The target was an S1 motif domain-containing protein from a Flavobacteriaceae bacterium.

Target sequence: MQIKYMQDKKEIKFKGIISGITDWGLYVELEENKCEGMVYIRDLKEDRFVFKESEQALIGRETEKKYRLGDEVFVMVKKTDLVKKHLDFIII

Starting minibinder: SPELYYYYYLYRQLRKILRELRKAKKNGDDSPKLDKMIEVVEMAIRMVQKPIAREVRKERKKKNS

Predicted starting complex, target first:
Amino acid sequence: MQIKYMQDKKEIKFKGIISGITDWGLYVELEENKCEGMVYIRDLKEDRFVFKESEQALIGRETEKKYRLGDEVFVMVKKTDLVKKHLDFIII
Amino acid sequence: SPELYYYYYLYRQLRKILRELRKAKKNGDDSPKLDKMIEVVEMAIRMVQKPIAREVRKERKKKNS
């Protein structure tokens, strides 16, 4: 249901909170409707990010920018997949 | 806060377990039981990360107010 709702919202900017961190990306939960989606590390183009378990963060190698649990981010919908129940975001 | 330290402790223990399970899979253990154990531990990590995110945000709001 929530993923279907998001299909029509691809050009809209959403405020979200980082709700999960993995070796391959970030889960972001939207404040508006609690939808959760994935921002893949390969889509974080501003730096080469690596996961540092001791910091519980993705950390940019050049800038030292950190994405941590609880951080506020703004995202747009990149992709929706109703069959696999995948919602992908990009950080803007 | 005491809750945040507790959640990070649980998270670290779950990550340790996950590393051992993945190591076993890399070393050739191909059983469905191992796959299920990995899945359960990954789910548990996600369940712990959500309250971490909430507590961190709550503490940041207190600092900013």

Every structure and binding outcome here came from a computed prediction, and none from a measurement.

## Trial 1: Gln49Arg

The change was Gln49Arg, and the predicted verdict was strongly destabilizing for binding. On the binder's second helix, Gln49 had rested against target Gly20 and Leu69 and hydrogen-bonded to the backbone of Ile21. With arginine, the binder could not be placed reliably. The longer, charged side chain probably did not fit where the neutral amide had. The starting design was kept.

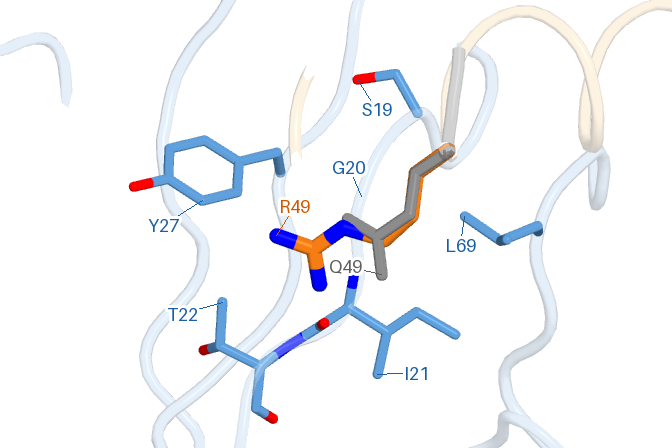
Gln49Arg laid onto the earlier pose, with the old side chain in gray, the new one in orange, and target residues including Gly20, Ile21 and Leu69 in blue. Only one of the repeated predictions is pictured each time, with dashes for its possible hydrogen bonds; the text follows the consensus of the predictions, so the two can differ.

## Trial 2: Lys50Phe

Predicted binding after Lys50Phe was weaker. Binder Lys50, on the second helix, had only grazed target Ser19 and Glu36, yet the variant's binding position was uncertain. A bulky hydrophobic ring may have suited those polar neighbors poorly, though such light contacts explained little. Lysine stayed.

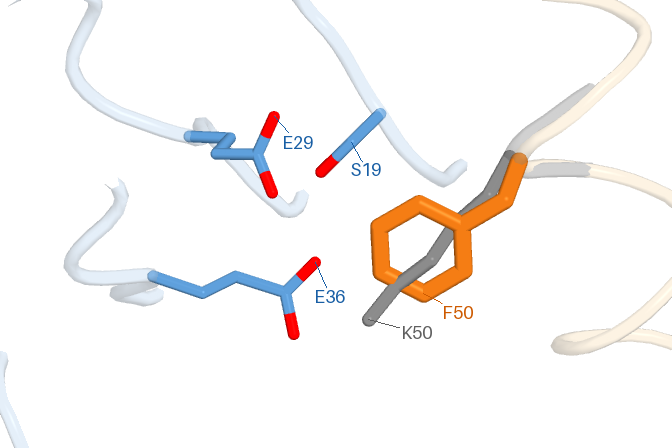
Lys50Phe beside target Ser19, Glu29 and Glu36.

## Trial 3: Arg19Lys

Were the binder to take on Arg19Lys, the expected result would be little change in binding. On the first helix, Arg19 had formed a salt bridge with target Glu53. The shorter lysine kept the charge but made no lasting contact, suggesting that this bridge contributed little. The mutation was not carried forward.

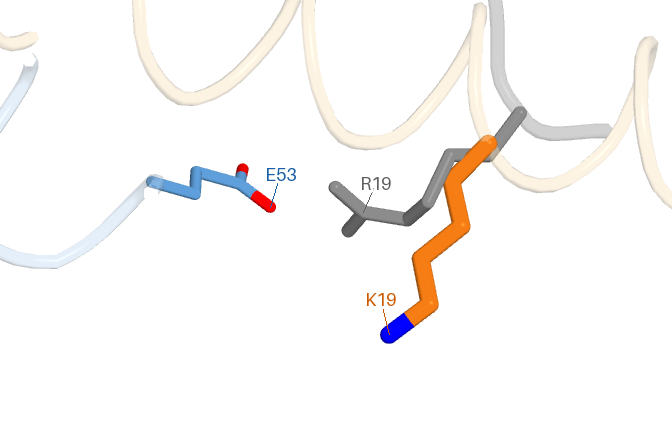
Arg19Lys with target Glu53.

## Trial 4: Arg15Glu

The Arg15Glu variant was predicted to be roughly neutral for binding. Arg15, on the binder's first helix, had formed salt bridges with target Asp23 and Glu53. Glutamate gave these up and still lay against Glu53, despite their like charges. Positive charge seemed dispensable here, but without a gain the starting design remained the best design so far.

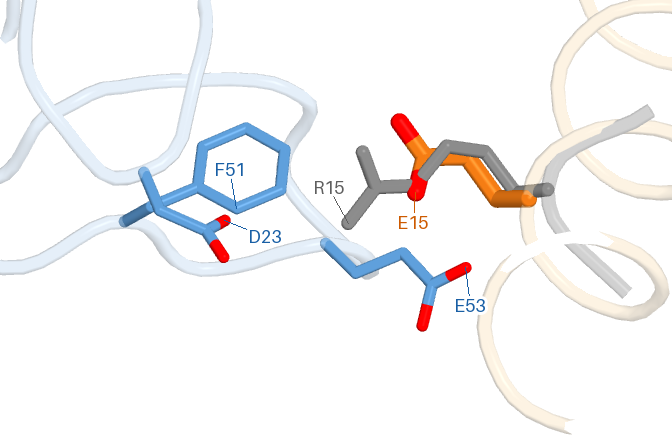
Arg15Glu among target Asp23, Phe51 and Glu53.

## Trial 5: Arg19Tyr, Gln49Asn, Arg57Asn

Binding after Arg19Tyr, Gln49Asn and Arg57Asn was computed to be weaker. Second-helix Arg57 had leaned on target Ile17 and paired with Glu31 and Glu72. The variant removed that charge and the one facing target Glu53, and shortened the amide that had reached target Ile21. No dependable pose emerged, and no single mutation could be blamed. All were dropped.

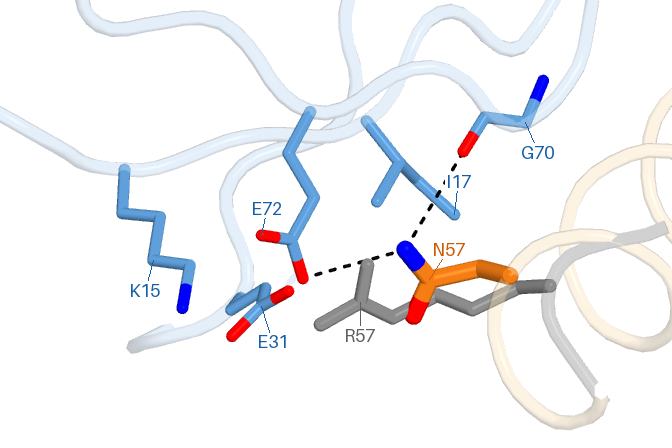
Arg57Asn near target Ile17, Glu31 and Glu72.

## Trial 6: Tyr11Val, Arg46Trp, Val56Ile

Taking on Tyr11Val, Arg46Trp and Val56Ile left predicted binding about where it was. On the first helix, Val11 lost tyrosine's hydrogen bond and most of its contact with target Gln56. On the second, Trp46 lay against target Tyr27 and Glu36 without arginine's salt bridge to the latter, and position 56 shifted from target Gly70 to Leu69.

Elsewhere, binder Arg15 traded its salt bridges for a hydrogen bond to target Gln56, while binder Glu42 met target Trp24 and binder Arg54 paired with target Glu29. Gains may have offset losses. The set was not kept.

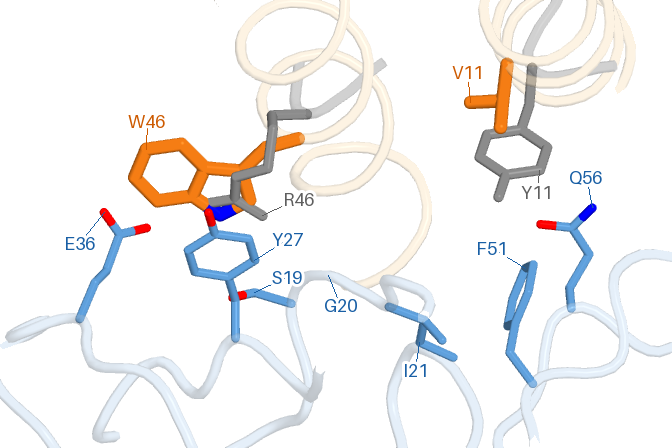
Arg46Trp and Tyr11Val with target Tyr27, Glu36 and Gln56.

## Trial 7: Val56Met, Arg57Gln, Arg60Gln

For Val56Met, Arg57Gln and Arg60Gln, all on the second helix, the computed verdict was about neutral. Met56 touched target Leu69 instead of Gly70. Gln57 stayed against target Ile17 but lost the salt bridges to Glu31 and Glu72, and Gln60 lost the one to Asp71. Binder Tyr11 gained contact with target Glu53. Either these bridges mattered little or the new packing compensated. The starting design stood.

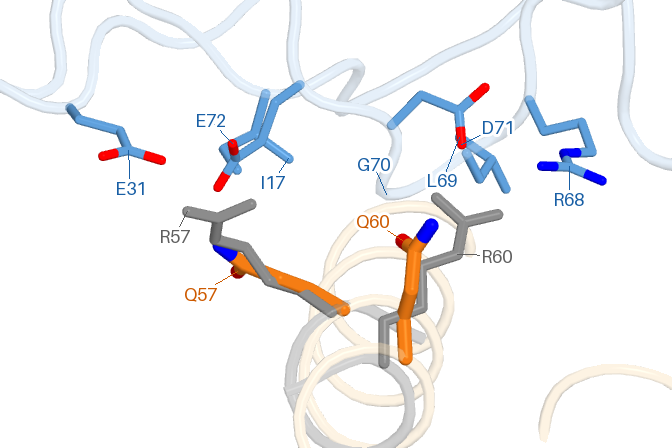
Arg57Gln and Arg60Gln near target Ile17, Glu31, Asp71 and Glu72.

## Trial 8: Ala53Val

Predicted binding after Ala53Val was stronger. On the second helix, alanine had rested on target Leu69, whereas valine also reached Ser19 and Gly70. Binder Arg57 picked up contact with target Gly70 as binder Val56 lost it. Valine's branched side chain likely filled space that alanine had left empty. This became the best design so far.

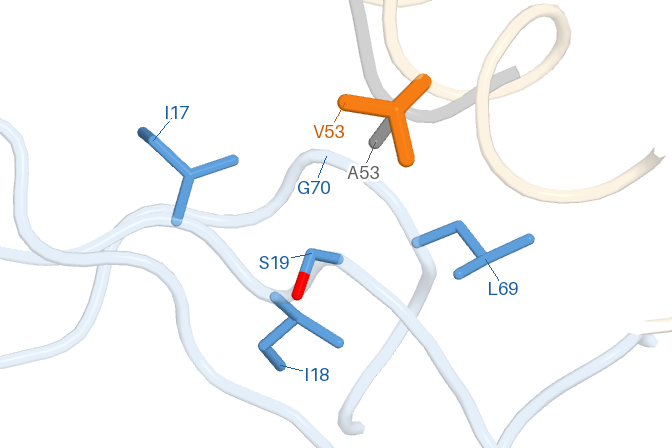
Ala53Val beside target Ser19, Leu69 and Gly70.

## Trial 9: Gln49Asn

Were the binder to adopt Gln49Asn alone, the predicted result would be a large loss of binding. The complex could no longer be modelled with confidence. Asparagine has glutamine's amide on a chain one carbon shorter, so it probably could not reach the backbone of target Ile21 while staying against Gly20 and Leu69. Glutamine was retained.

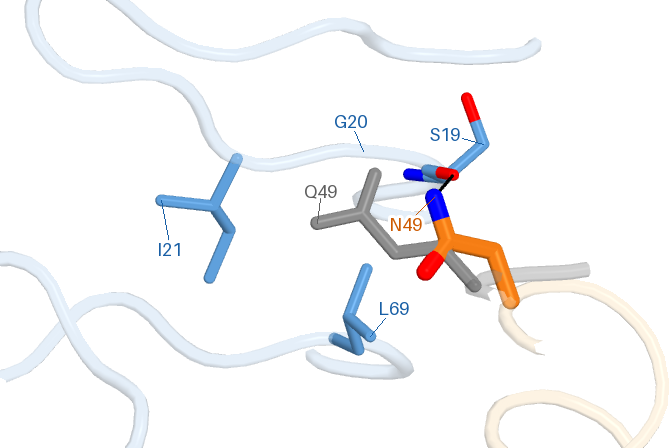
Gln49Asn with target Ser19, Gly20, Ile21 and Leu69.

## Trial 10: Arg19Ala, Glu42His, Val53Pro

The variant combining Arg19Ala, Glu42His and Val53Pro was predicted to be strongly destabilizing for binding. Beforehand, Arg19 had paired with target Glu53, second-helix Glu42 had brushed target Trp24, and Val53 had sat against target Ser19, Leu69 and Gly70. Afterward, the pose was unresolved. Proline, which disrupts a helix's backbone hydrogen bonding, was a plausible cause, but it was not tested alone. The variant was discarded.

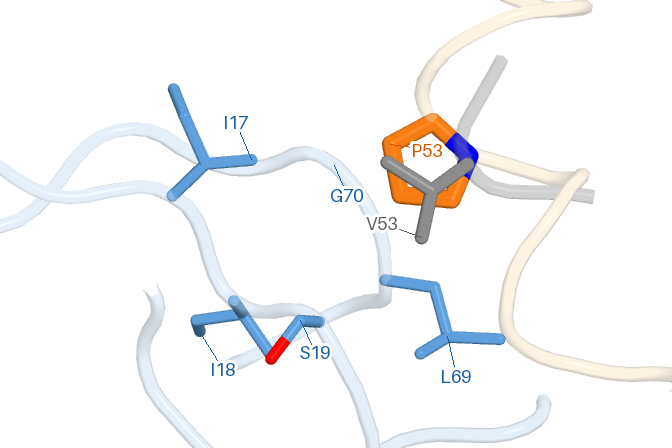
Val53Pro laid onto the earlier pose, near target Ser19, Leu69 and Gly70.

## Trial 11: Gln49Tyr

Modelled binding after Gln49Tyr was far weaker, and the binder's placement was again unreliable. A rigid aromatic ring probably could not reproduce glutamine's fit against target Gly20 and Leu69 or its hydrogen bond to Ile21. With longer, shorter and bulkier replacements all faring badly, the site appeared to need a precise geometry. Gln49 stayed.

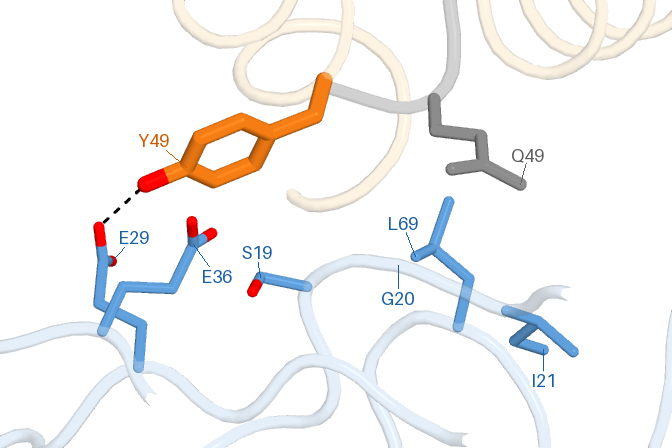
Gln49Tyr near target Gly20, Ile21 and Leu69.

## Trial 12: Leu34Val

Giving the binder Leu34Val brought essentially no change in predicted binding. Neither side chain at this second-helix position made sustained contact with the target, which likely explained why a smaller hydrophobic residue was tolerated. It was not adopted.

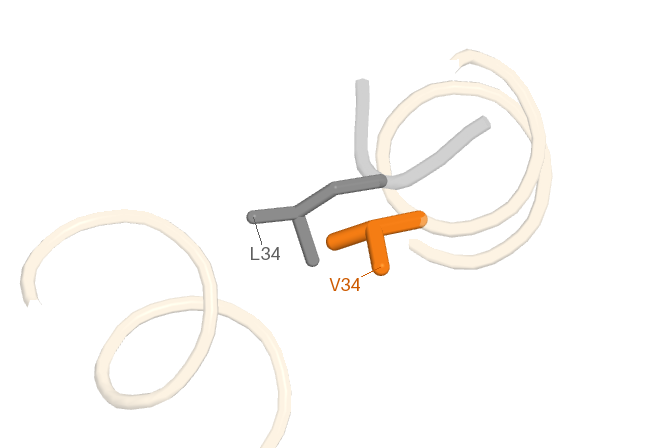
Leu34Val, with no target residue close enough to draw.

## Trial 13: Tyr8Phe, Arg22Tyr, Glu42Arg

The changes were Tyr8Phe, Arg22Tyr and Glu42Arg, and the predicted verdict was destabilizing for binding. On the first helix, Phe8 lay against target Gln56 as tyrosine had, but Tyr22 lost the salt bridge to target Asp23. Arg42 made firmer contact with target Trp24 than glutamate had. Target Glu53 gained contact with binder Arg12 but lost its packing with Arg15 and its bridge to Arg19. The losses along this acidic patch may have outweighed the gains, and the set was dropped.

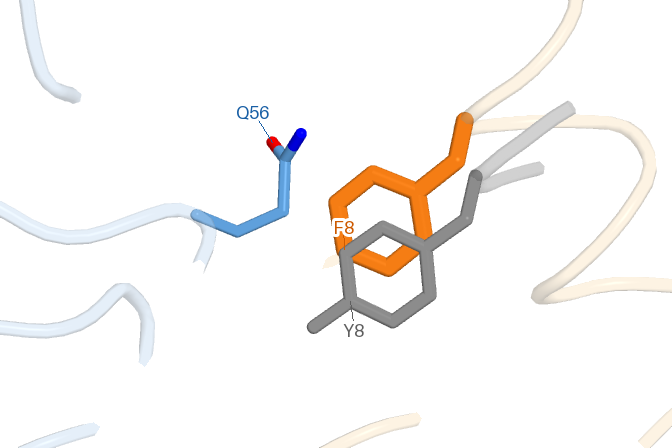
Tyr8Phe beside target Gln56.

## Trial 14: Asp30Asn

Binding after Asp30Asn was predicted to be about the same. This binder loop residue had no persistent contact with the target before or after, so removing its charge presumably mattered little at the interface. The best design so far was unchanged.

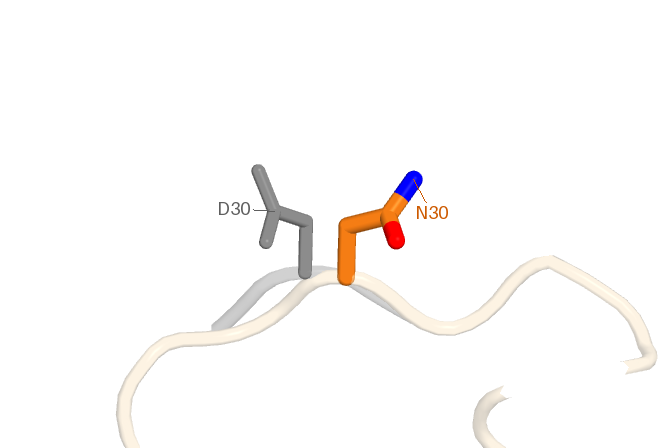
Asp30Asn, with no target residue near enough to show.

## Trial 15: Val40Met, Met43Ser, Val56Lys

Were the second helix to take on Val40Met, Met43Ser and Val56Lys, a loss of binding would be expected. Positions 40 and 43 did not engage the target in either form. Lys56 hydrogen-bonded to the backbone of target Leu69, which valine had only skimmed, and binder Lys50 gained a salt bridge to target Glu36.

However, binder Arg57 lost its contacts with target Gly70 and Glu72, and binder Arg60 its bridge to target Asp71. The added positive charge might have displaced those arginines, though the other mutations could also have contributed. None was kept.

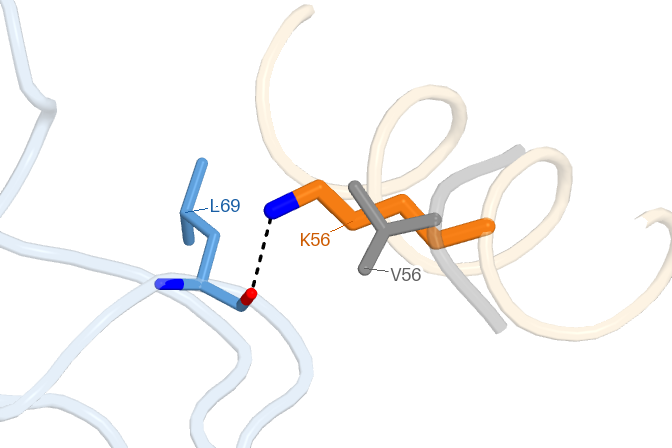
Val56Lys with target Leu69.

## Trial 16: Tyr8Arg, Arg15Leu, Met47Gln

The variant with Tyr8Arg, Arg15Leu and Met47Gln was computed to be strongly stabilizing for binding. Where Tyr8 had simply rested on target Gln56, Arg8 hydrogen-bonded to it, including through the backbone. Leu15 gave up the salt bridges to target Asp23 and Glu53 but stayed against Phe51 and Glu53, and binder Tyr11 gained contact with target Leu69. Position 47, on the second helix, had no stable target contact either way.

The new hydrogen bonding and a hydrophobic neighbor for target Phe51 could both have helped, but their effects were not separated. All three mutations entered the best design so far.

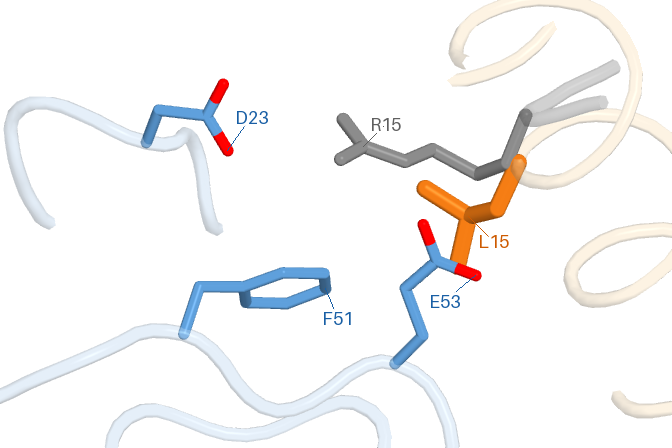
Arg15Leu among target Asp23, Phe51 and Glu53.

## Trial 17: Arg8Ala

Predicted binding after Arg8Ala was far weaker. Alanine scarcely reached target Gln56, and the hydrogen bonding disappeared. This suggested that the design relied on arginine's long polar side chain, although it did not show how much of the previous gain came from replacing tyrosine. Arg8 was kept.

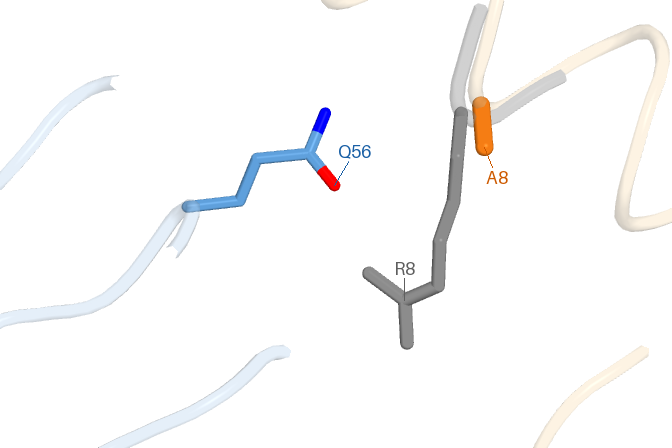
Arg8Ala beside target Gln56.

## The resulting design

The best design overall came from trial 16 and carried Tyr8Arg, Arg15Leu, Met47Gln and Ala53Val. It was predicted to bind far better than the start, with a confidently modelled interface.

Final sequence: SPELYYYRYLYRQLLKILRELRKAKKNGDDSPKLDKMIEVVEMAIRQVQKPIVREVRKERKKKNS

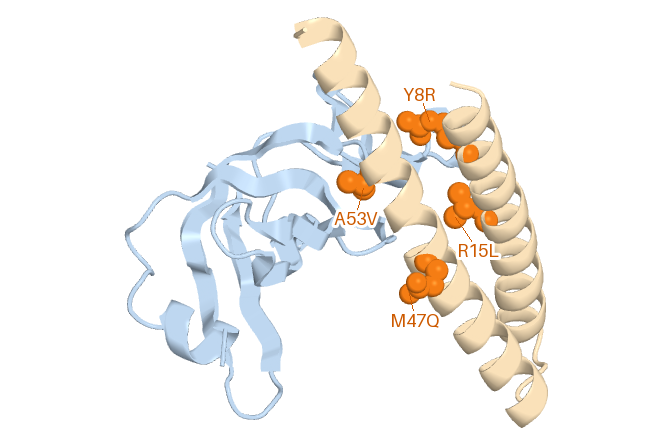
The whole final complex, with the target in pale blue, the binder in pale orange, and side chains that differ from the start as orange spheres.

## What this target wants

The predictions favored a binder whose second helix fitted closely against target Ser19 to Ile21 and Leu69. That meant glutamine at binder position 49, reaching the backbone of target Ile21, and a compact hydrophobic valine at binder position 53, with its neighbor Ile52 also against target Leu69. On the first helix, they favored arginine at position 8, hydrogen-bonding to target Gln56, in combination with leucine at position 15 against target Phe51.

Binder arginines 19, 22, 46, 57 and 60 paired with acidic target residues. The bridges from 19, 46, 57 and 60 each disappeared in some variant with little predicted cost, though often alongside new contacts. Conservative changes at binder positions 30 and 34 offered no gain.

The predictions argued most clearly against replacing binder Gln49, trimming Arg8 to alanine or putting phenylalanine at position 50. Proline at 53, lysine at 56 and tyrosine at 22 also looked worth avoiding, though each was tried only with other mutations.